Q: The target is a cytochrome c domain-containing protein from Alphaproteobacteria: MFLSIIILPQVIKADDLFDLGKKIFLEKGNCTTCHTLNDANSYGNVGPNLDEIKPDIARILLAVTNGIGVMPSYEGELSKSEIIAVATYVAQITN

The starting binder is a nanobody: QVQLVESGGGLVQAGDSLRLSCAASGLTSSIYATGWFRQAPGREREFVASINRNGRADYGTDSVKGRFAISRDNAKNTMYLQMNSLKPEDTAVYYCAALSILTPEDFTFYWGQGTQVTVSS

Modelled complex:
């Protein structure tokens, strides 16, 4: 990453991405308020039970980025990298 | 870089069927998933269905599950939403969307302009 024509942020390792995603789910994203996800000890029932619907990563990315129904858009609150991280975490733990 | 064109909307009666089409053009090799969303006047936008590159389909509420079916024709770069047993509550503007992934760290959503579906009682 540091060697090339483009200077980019440090490459996030897979374990770091999963851990960041879980942290965002619990804290910055405040997802536990509305969703059930057993790995996160989250039992909210305003939104879908994520363990049940087992959403594809595309569905998660769309919901977090654009909002859907009563779920707000997190664009502007979470960076694109953070949105990828939380979506990766949810997709991995449910599928 | 990806363009989406919806077609197939219109005015139908309760109980009728309708098939929506979403044709993709441009850099279609980057598309990971496509899907349908709908918005009725005065209501929030709702997820209807999606299908990913592997053929996996996801459906939104139980009210559409079993009545609607999403499919894809890769040769035509076209996704379809078959809507059966239509009800007045299905009346909405239906939007096609595509998720394009260019790199593992970058993604873009593309949206069609929408097609009106009206179901009269």
């Amino acid at each position: 990453m540091f060697l090339s024509i483009i200077i980019l942020p440090q490459v996030i390792k897979a374990d770091d991405l999963f851990d960041l995603g879980k942290k965002i789910f619990l804290e910055k994203g405040n997802c536990t308020t509305c969703h059930t996800l057993n790995d996160a000890n989250s039992y909210g029932n305003v939104g879908p039970n994520l363990d049940e619907i087992k959403p594809d990563i595309a569905r998660i990315l769309l919901a977090v980025t654009n909002g859907i129904g009563v779920m707000p858009s997190y664009e502007g609150e979470l960076s694109k990298s953070e949105i990828i991280a939380v979506a990766t975490y949810v997709a991995q733990i449910t599928n | 870089q990806v363009q989406l064109v919806e077609s197939g909307g219109g005015l139908v009666q309760a109980g009728d069927s309708l098939r929506l089409s979403c044709a993709a053009s441009g850099l279609t090799s980057s598309i990971y998933a496509t899907g349908w969303f709908r918005q009725a006047p005065g209501r929030e936008r709702e997820f209807v269905a999606s299908i990913n590159r592997n053929g996996r389909a996801d459906y939104g509420t139980d009210s559409v599950k079993g009545r609607f079916a999403i499919s894809r024709d890769n040769a035509k770069n076209t996704m379809y939403l078959q809507m059966n047993s239509l009800k007045p509550e299905d009346t909405a503007v239906y939007y096609c969307a595509a998720l394009s992934i260019l790199t593992p760290e970058d993604f873009t959503f593309y949206w069609g302009q929408g097609t009106q579906v009206t179901v009269s009682s």

A: Every structure and binding effect here is computed, not measured.

Q: With each chain numbered sequentially, what is the expected affinity change for the binder swaps F107→R + F109→V?

A: A large decrease. In the binder's CDR3, F107 lies against target L61, T65, K80, I83 and I84, while F109 covers target L61, L62 and T65. The design has no reliable pose. Arginine plausibly suits this mostly nonpolar patch poorly, though the swaps cannot be judged separately.

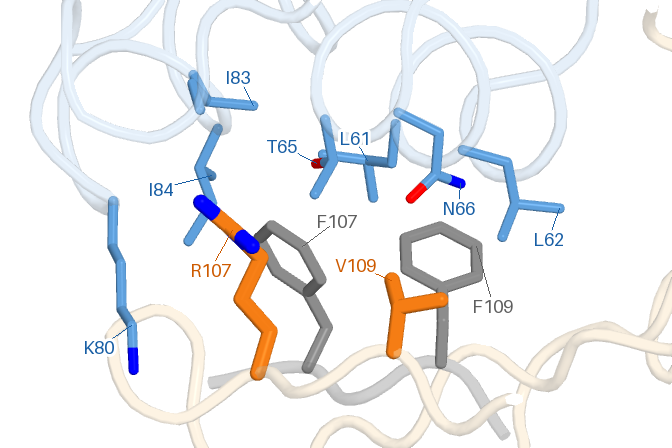
F107→R + F109→V by target L61, L62, T65 and I83, with old side chains gray, new ones orange and target residues blue. Here and below, any dashes link polar atoms that lie close in one sampled model; a bond that most other predictions lack is treated as absent in the text.

Q: Does N52→K + Y59→E reduce binding to the target?

A: Yes, predicted binding drops sharply. In CDR2, N52 hydrogen-bonds to target D56, and Y59 only grazes target R59. The new charges look complementary on paper, but no dependable complex emerges. Lysine may be too long to replace asparagine's close contact.

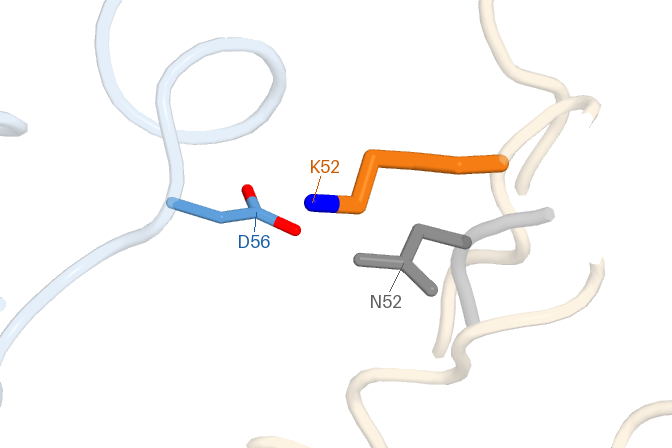
N52→K beside target D56.

Q: Is R56→Y + F109→L likely to make the binder stickier?

A: No, likely far less sticky. Binder R56, in CDR2, rests on target D56 and hydrogen-bonds to target N95 and the K54 backbone. Tyrosine probably cannot span those partners as arginine does. Without a trustworthy pose, leucine's share is unclear.

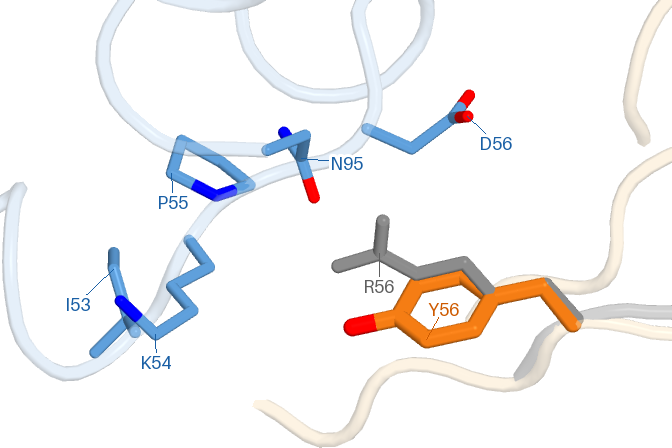
R56→Y laid onto the incumbent's pose, near target K54, D56 and N95.

Q: Should Y32→K + F107→I go into the affinity-maturation round?

A: No; the pair is predicted to undermine binding badly. Binder Y32, in CDR1, sits against target I57 and A58. Both swaps remove aromatic rings from largely nonpolar surfaces, which may cost packing, although the new side chains cannot be placed with confidence.

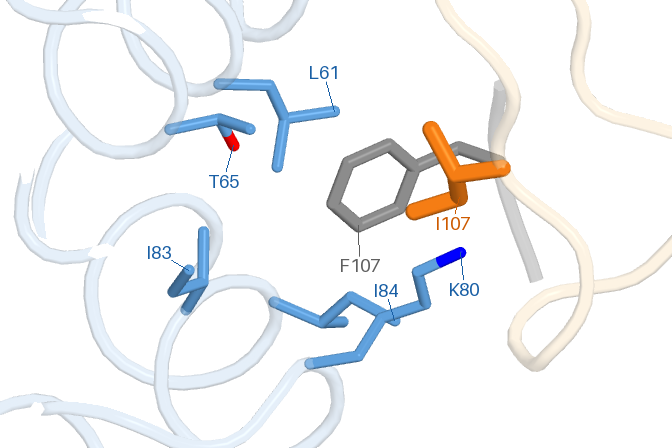
F107→I laid onto the incumbent's pose, among target L61, K80, I83 and I84.

Q: Would R56→Y + F109→W strengthen the binder's grip?

A: No, the modelled grip is much weaker, and the pose uncertain. Binder R56's hydrogen-bonding group is gone again, and tryptophan may crowd the target helix carrying L61, L62 and T65. Both designs with R56→Y fare badly, but both also change position 109.

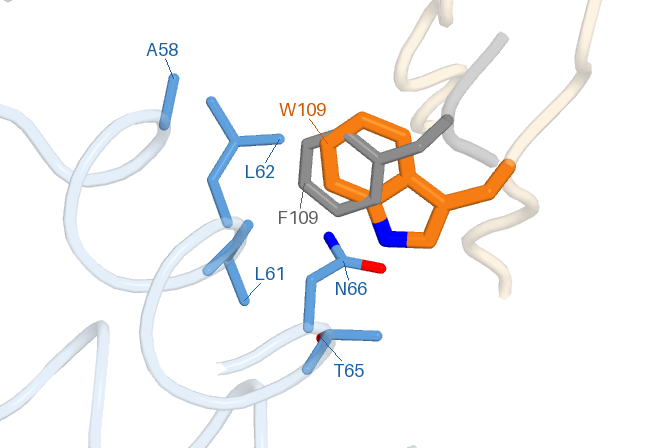
F109→W against target L61, L62 and T65.

Q: What affinity change is expected for Y59→D + F107→Y?

A: A decrease, with no settled pose. Binder Y59 has little contact to lose, while tyrosine at 107 brings a hydroxyl to a greasy site. The setback is milder than in the earlier designs changing F107, perhaps because the ring survives, though the partner swaps differ.

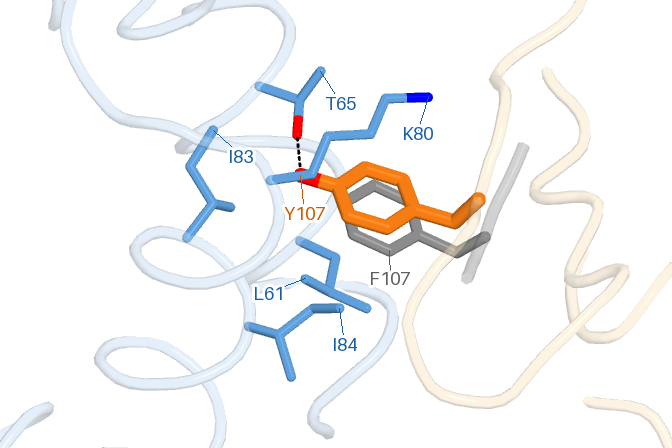
F107→Y among target L61, T65, I83 and I84.

Q: Does Y32→T + L99→G reduce binding?

A: Yes, the computed loss is large. Binder Y32 and the CDR3 residue L99 both lean on target A58. Shrinking both probably uncovers that spot, and glycine may loosen the loop, but there is no reliable structure to show it.

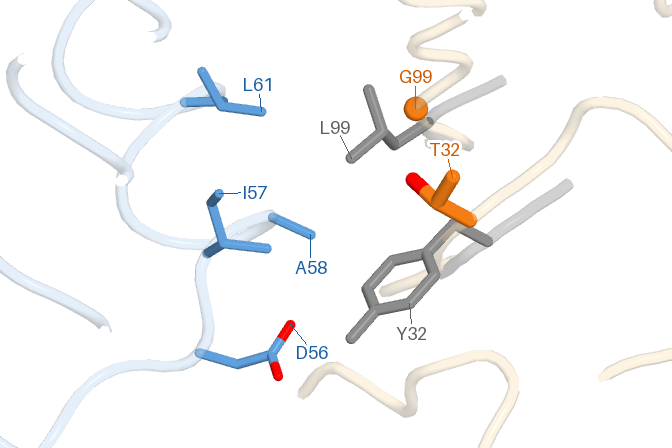
Y32→T + L99→G near target I57, A58 and L61.

Q: Is R56→N + E105→V likely to make the binder stickier?

A: No, likely less sticky. Binder E105, in CDR3, merely brushes target I84. Asparagine at binder position 56 remains polar but may be too short to reach both target K54 and N95. Where it would sit is unresolved.

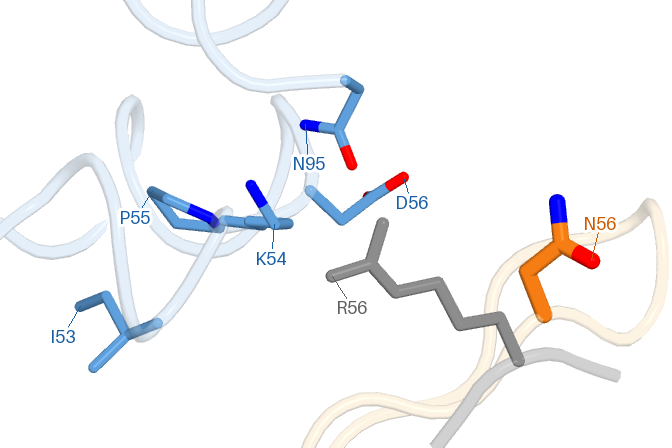
R56→N near target K54, D56 and N95.

Q: Should Y32→R + F109→L be taken forward?

A: No; predicted binding suffers heavily, and no clear pose forms. As with lysine, arginine puts a charge where binder Y32 meets nonpolar target I57 and A58, a plausible mismatch. Leucine may also contribute. The starting design remains the incumbent.

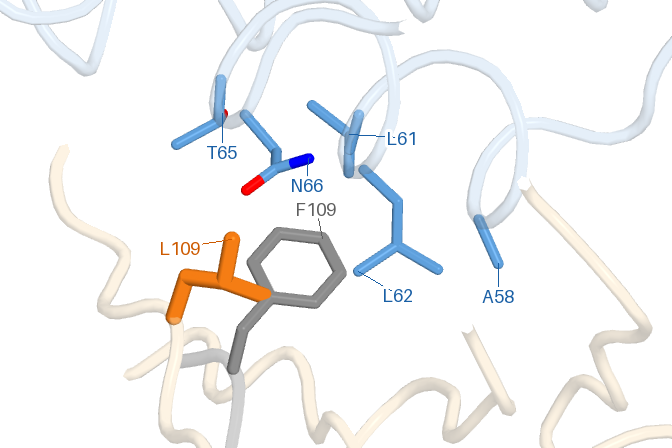
F109→L beside target L61, L62 and T65.

Q: Would P104→L + F109→I strengthen the grip?

A: Yes, predicted binding strengthens, and this becomes the incumbent. In CDR3, L104 keeps proline's faint contact with target I84 and also skims target L17. Binder I109 retains target L62 and T65 but gives up L61, which binder L99 now reaches. Binder W111 moves its packing from target L62 to N66.

The gain may come from this repacking, with neither swap credited alone. A ring at 109 is evidently dispensable in this setting.

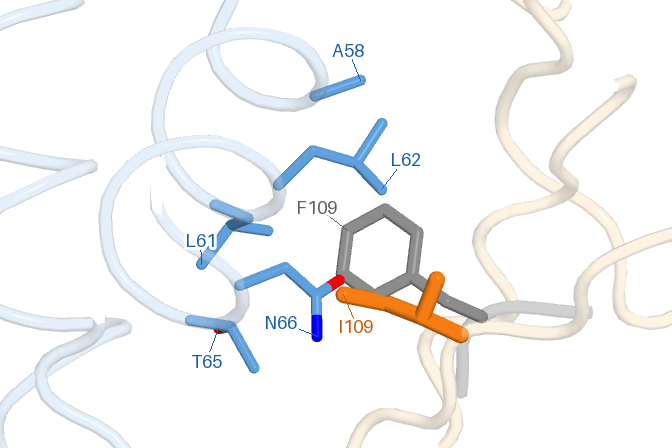
F109→I along target L61, L62, T65 and N66.

Q: What is the expected affinity change on adding A57→I + E105→T?

A: An increase, so both join the incumbent. Binder position 57, in CDR2, has no lasting target contact before or after, and T105 rests on target S81 as E105 does in the previous incumbent. Binder W111 regains target L62, but the swapped residues' own contacts do not explain the gain.

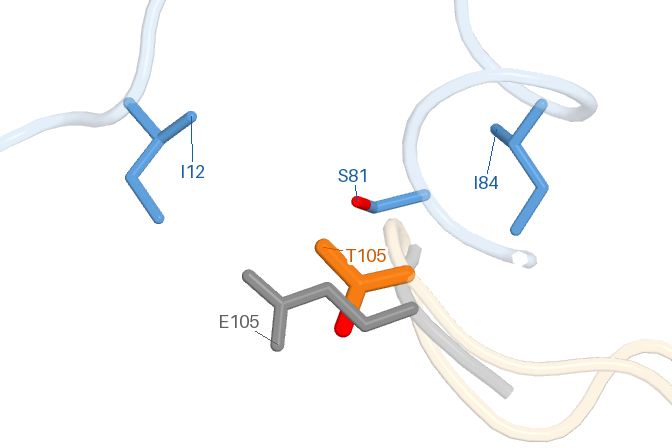
E105→T near target I12, S81 and I84.

Q: Does R56→S + D58→W reduce binding?

A: Yes, greatly, in the prediction. Serine loses binder R56's contacts with target K54, D56 and N95. Binder D58, also in CDR2, forms a salt bridge with target R59 and a hydrogen bond to the target D56 backbone; tryptophan instead lies against target R59 and I68.

Elsewhere, binder Y32 leaves target I57 and A58, binder F37 trades target I68 for N66, and binder R45 gains a hydrogen bond to target N66. The new contacts apparently cannot replace the polar network.

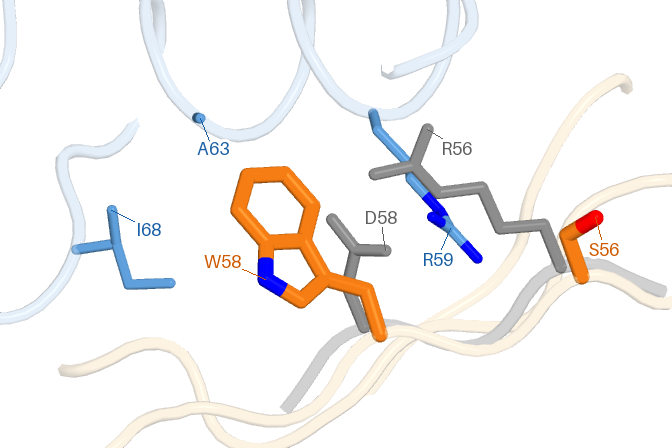
R56→S + D58→W, with the old binder laid onto the new pose, near target R59, A63 and I68.

Q: Is D58→N + F107→L likely to make the binder stickier?

A: No, likely much less sticky, with no convincing pose. Asparagine keeps aspartate's shape but lacks the charge that pairs with target R59, and leucine offers less surface than phenylalanine. Either loss could matter, conservative as both swaps look.

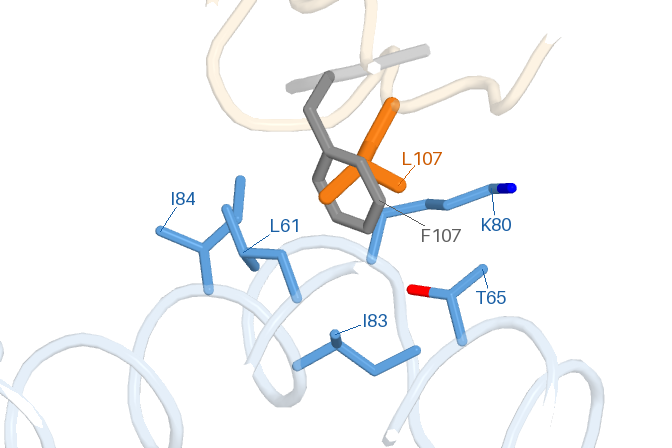
F107→L among target L61, T65, I83 and I84.

Q: Should Y32→V + L104→M go into the maturation round?

A: No; computed binding falls steeply. In the incumbent, binder L104 nestles against target I12. Methionine is more flexible, and valine may lack tyrosine's reach toward target I57 and A58. Both ideas are tentative because the new arrangement is uncertain.

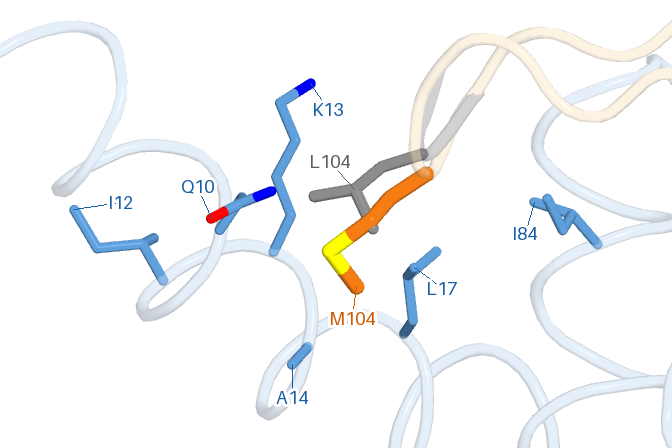
L104→M near target I12, L17 and I84.

Q: Would D58→E + F107→M tighten the grip?

A: No, it is predicted to weaken greatly, leaving no dependable pose. Glutamate keeps the charge, but its extra carbon may misalign the bonds to target D56 and R59. Methionine stays nonpolar but lacks the flat ring. Preserving chemical class seems insufficient for this pair.

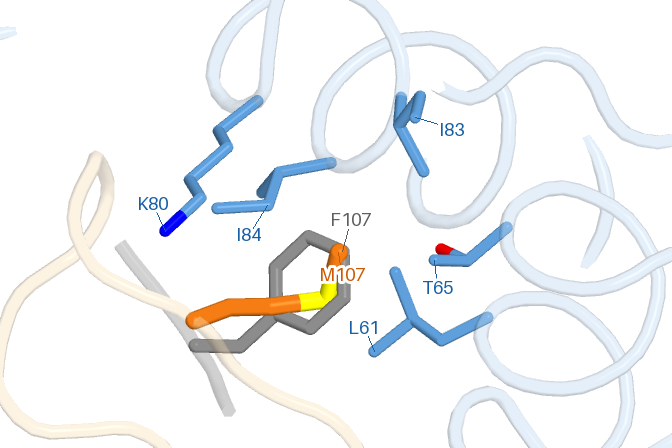
F107→M by target L61, K80, I83 and I84.

Q: What affinity change is expected for A33→L + D106→S?

A: A decrease. Binder D106, in CDR3, forms a salt bridge with target K80, whereas serine just grazes target I84. In CDR1, leucine loses A33's light touch on target A58. Binder Y32's packing and binder R45's hydrogen bond to the target N66 backbone also disappear, so the cost may extend beyond the charge pair.

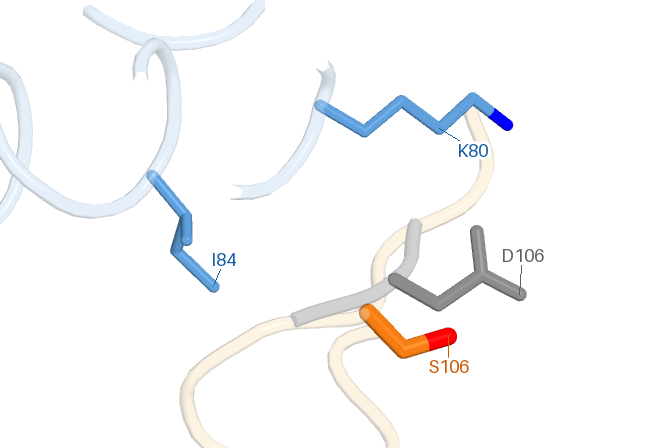
D106→S beside target K80 and I84.

Q: Does D58→Y + F107→D reduce binding?

A: Yes, modelled binding falls a long way, and the binder cannot be placed reliably. Target R59 loses its acidic partner, and aspartate at binder position 107 would bring a charge among target L61, I83 and I84, where shedding water is probably costly.

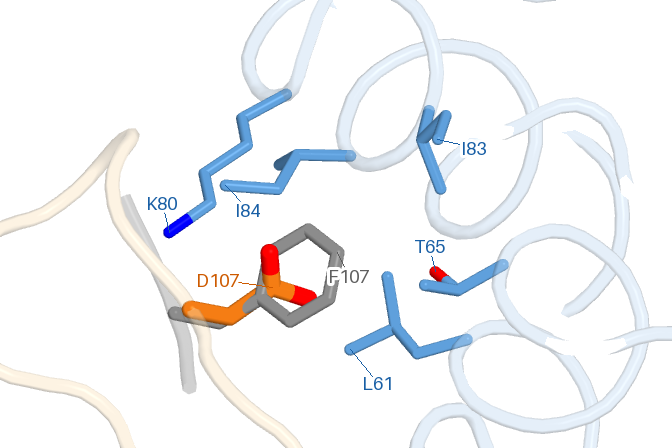
F107→D laid onto the incumbent's pose, among target L61, K80, I83 and I84.

Q: Is S100→R + T108→D likely to make the binder stickier?

A: Yes, likely stickier, and both CDR3 swaps enter the incumbent. Binder T108 hardly reaches target K80, while D108 forms a salt bridge with it, alongside binder D106. That is a plausible source of the gain. Binder position 100 has no steady target contact either way, though arginine could act indirectly.

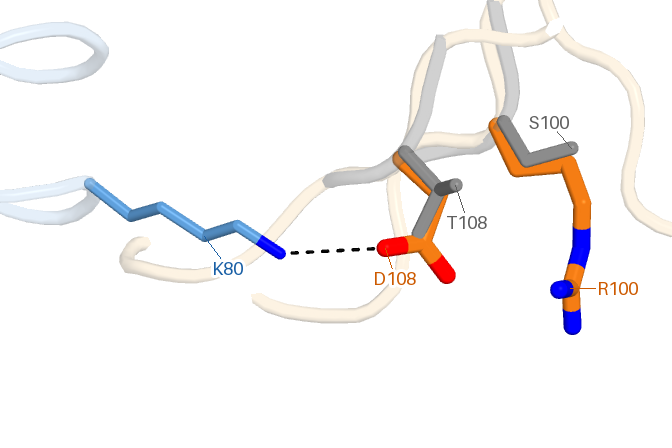
S100→R + T108→D with target K80.

Q: Which design is best overall?

A: The one carrying A57→I + S100→R + P104→L + E105→T + T108→D + F109→I, predicted to bind far better than the start: QVQLVESGGGLVQAGDSLRLSCAASGLTSSIYATGWFRQAPGREREFVASINRNGRIDYGTDSVKGRFAISRDNAKNTMYLQMNSLKPEDTAVYYCAALRILTLTDFDIYWGQGTQVTVSS

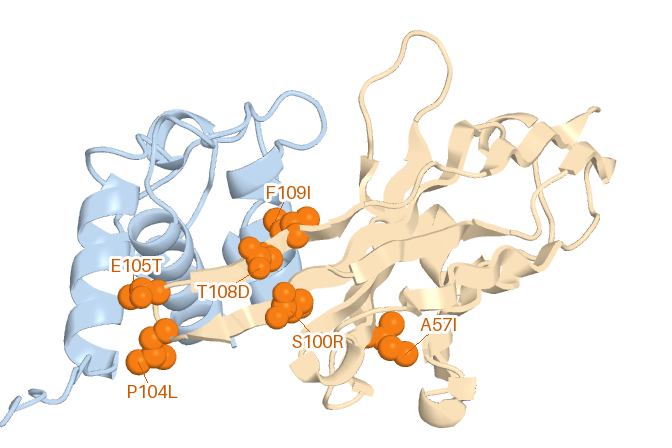
The whole final complex, with the target pale blue, the binder pale orange and side chains that differ from the start as orange spheres.

Q: What does this target want from a binder?

A: The predictions favor nonpolar cover for its helices. That means phenylalanine at binder position 107 against target L61, I83 and I84, tyrosine at 32 on target I57 and A58, and aliphatic side chains such as binder L99 and I109 along target A58, L61, L62 and T65. The binder's framework contributes too, with F37 and W111 on target L62 and R45 bonding to the target backbone at N66, G67 and G69.

Around that core, they favor well-fitted polar partners: binder N52 for target D56, binder R56 for target N95 and the K54 backbone, binder D58 for target R59, and binder D106 and D108 for target K80.

They disfavor designs that put charge or smaller side chains at binder positions 32 and 107, or disturb those polar pairings. Because every design changes two residues, individual preferences remain inferences. The predicted gains come from keeping these anchors while adjusting other positions, mostly in CDR3.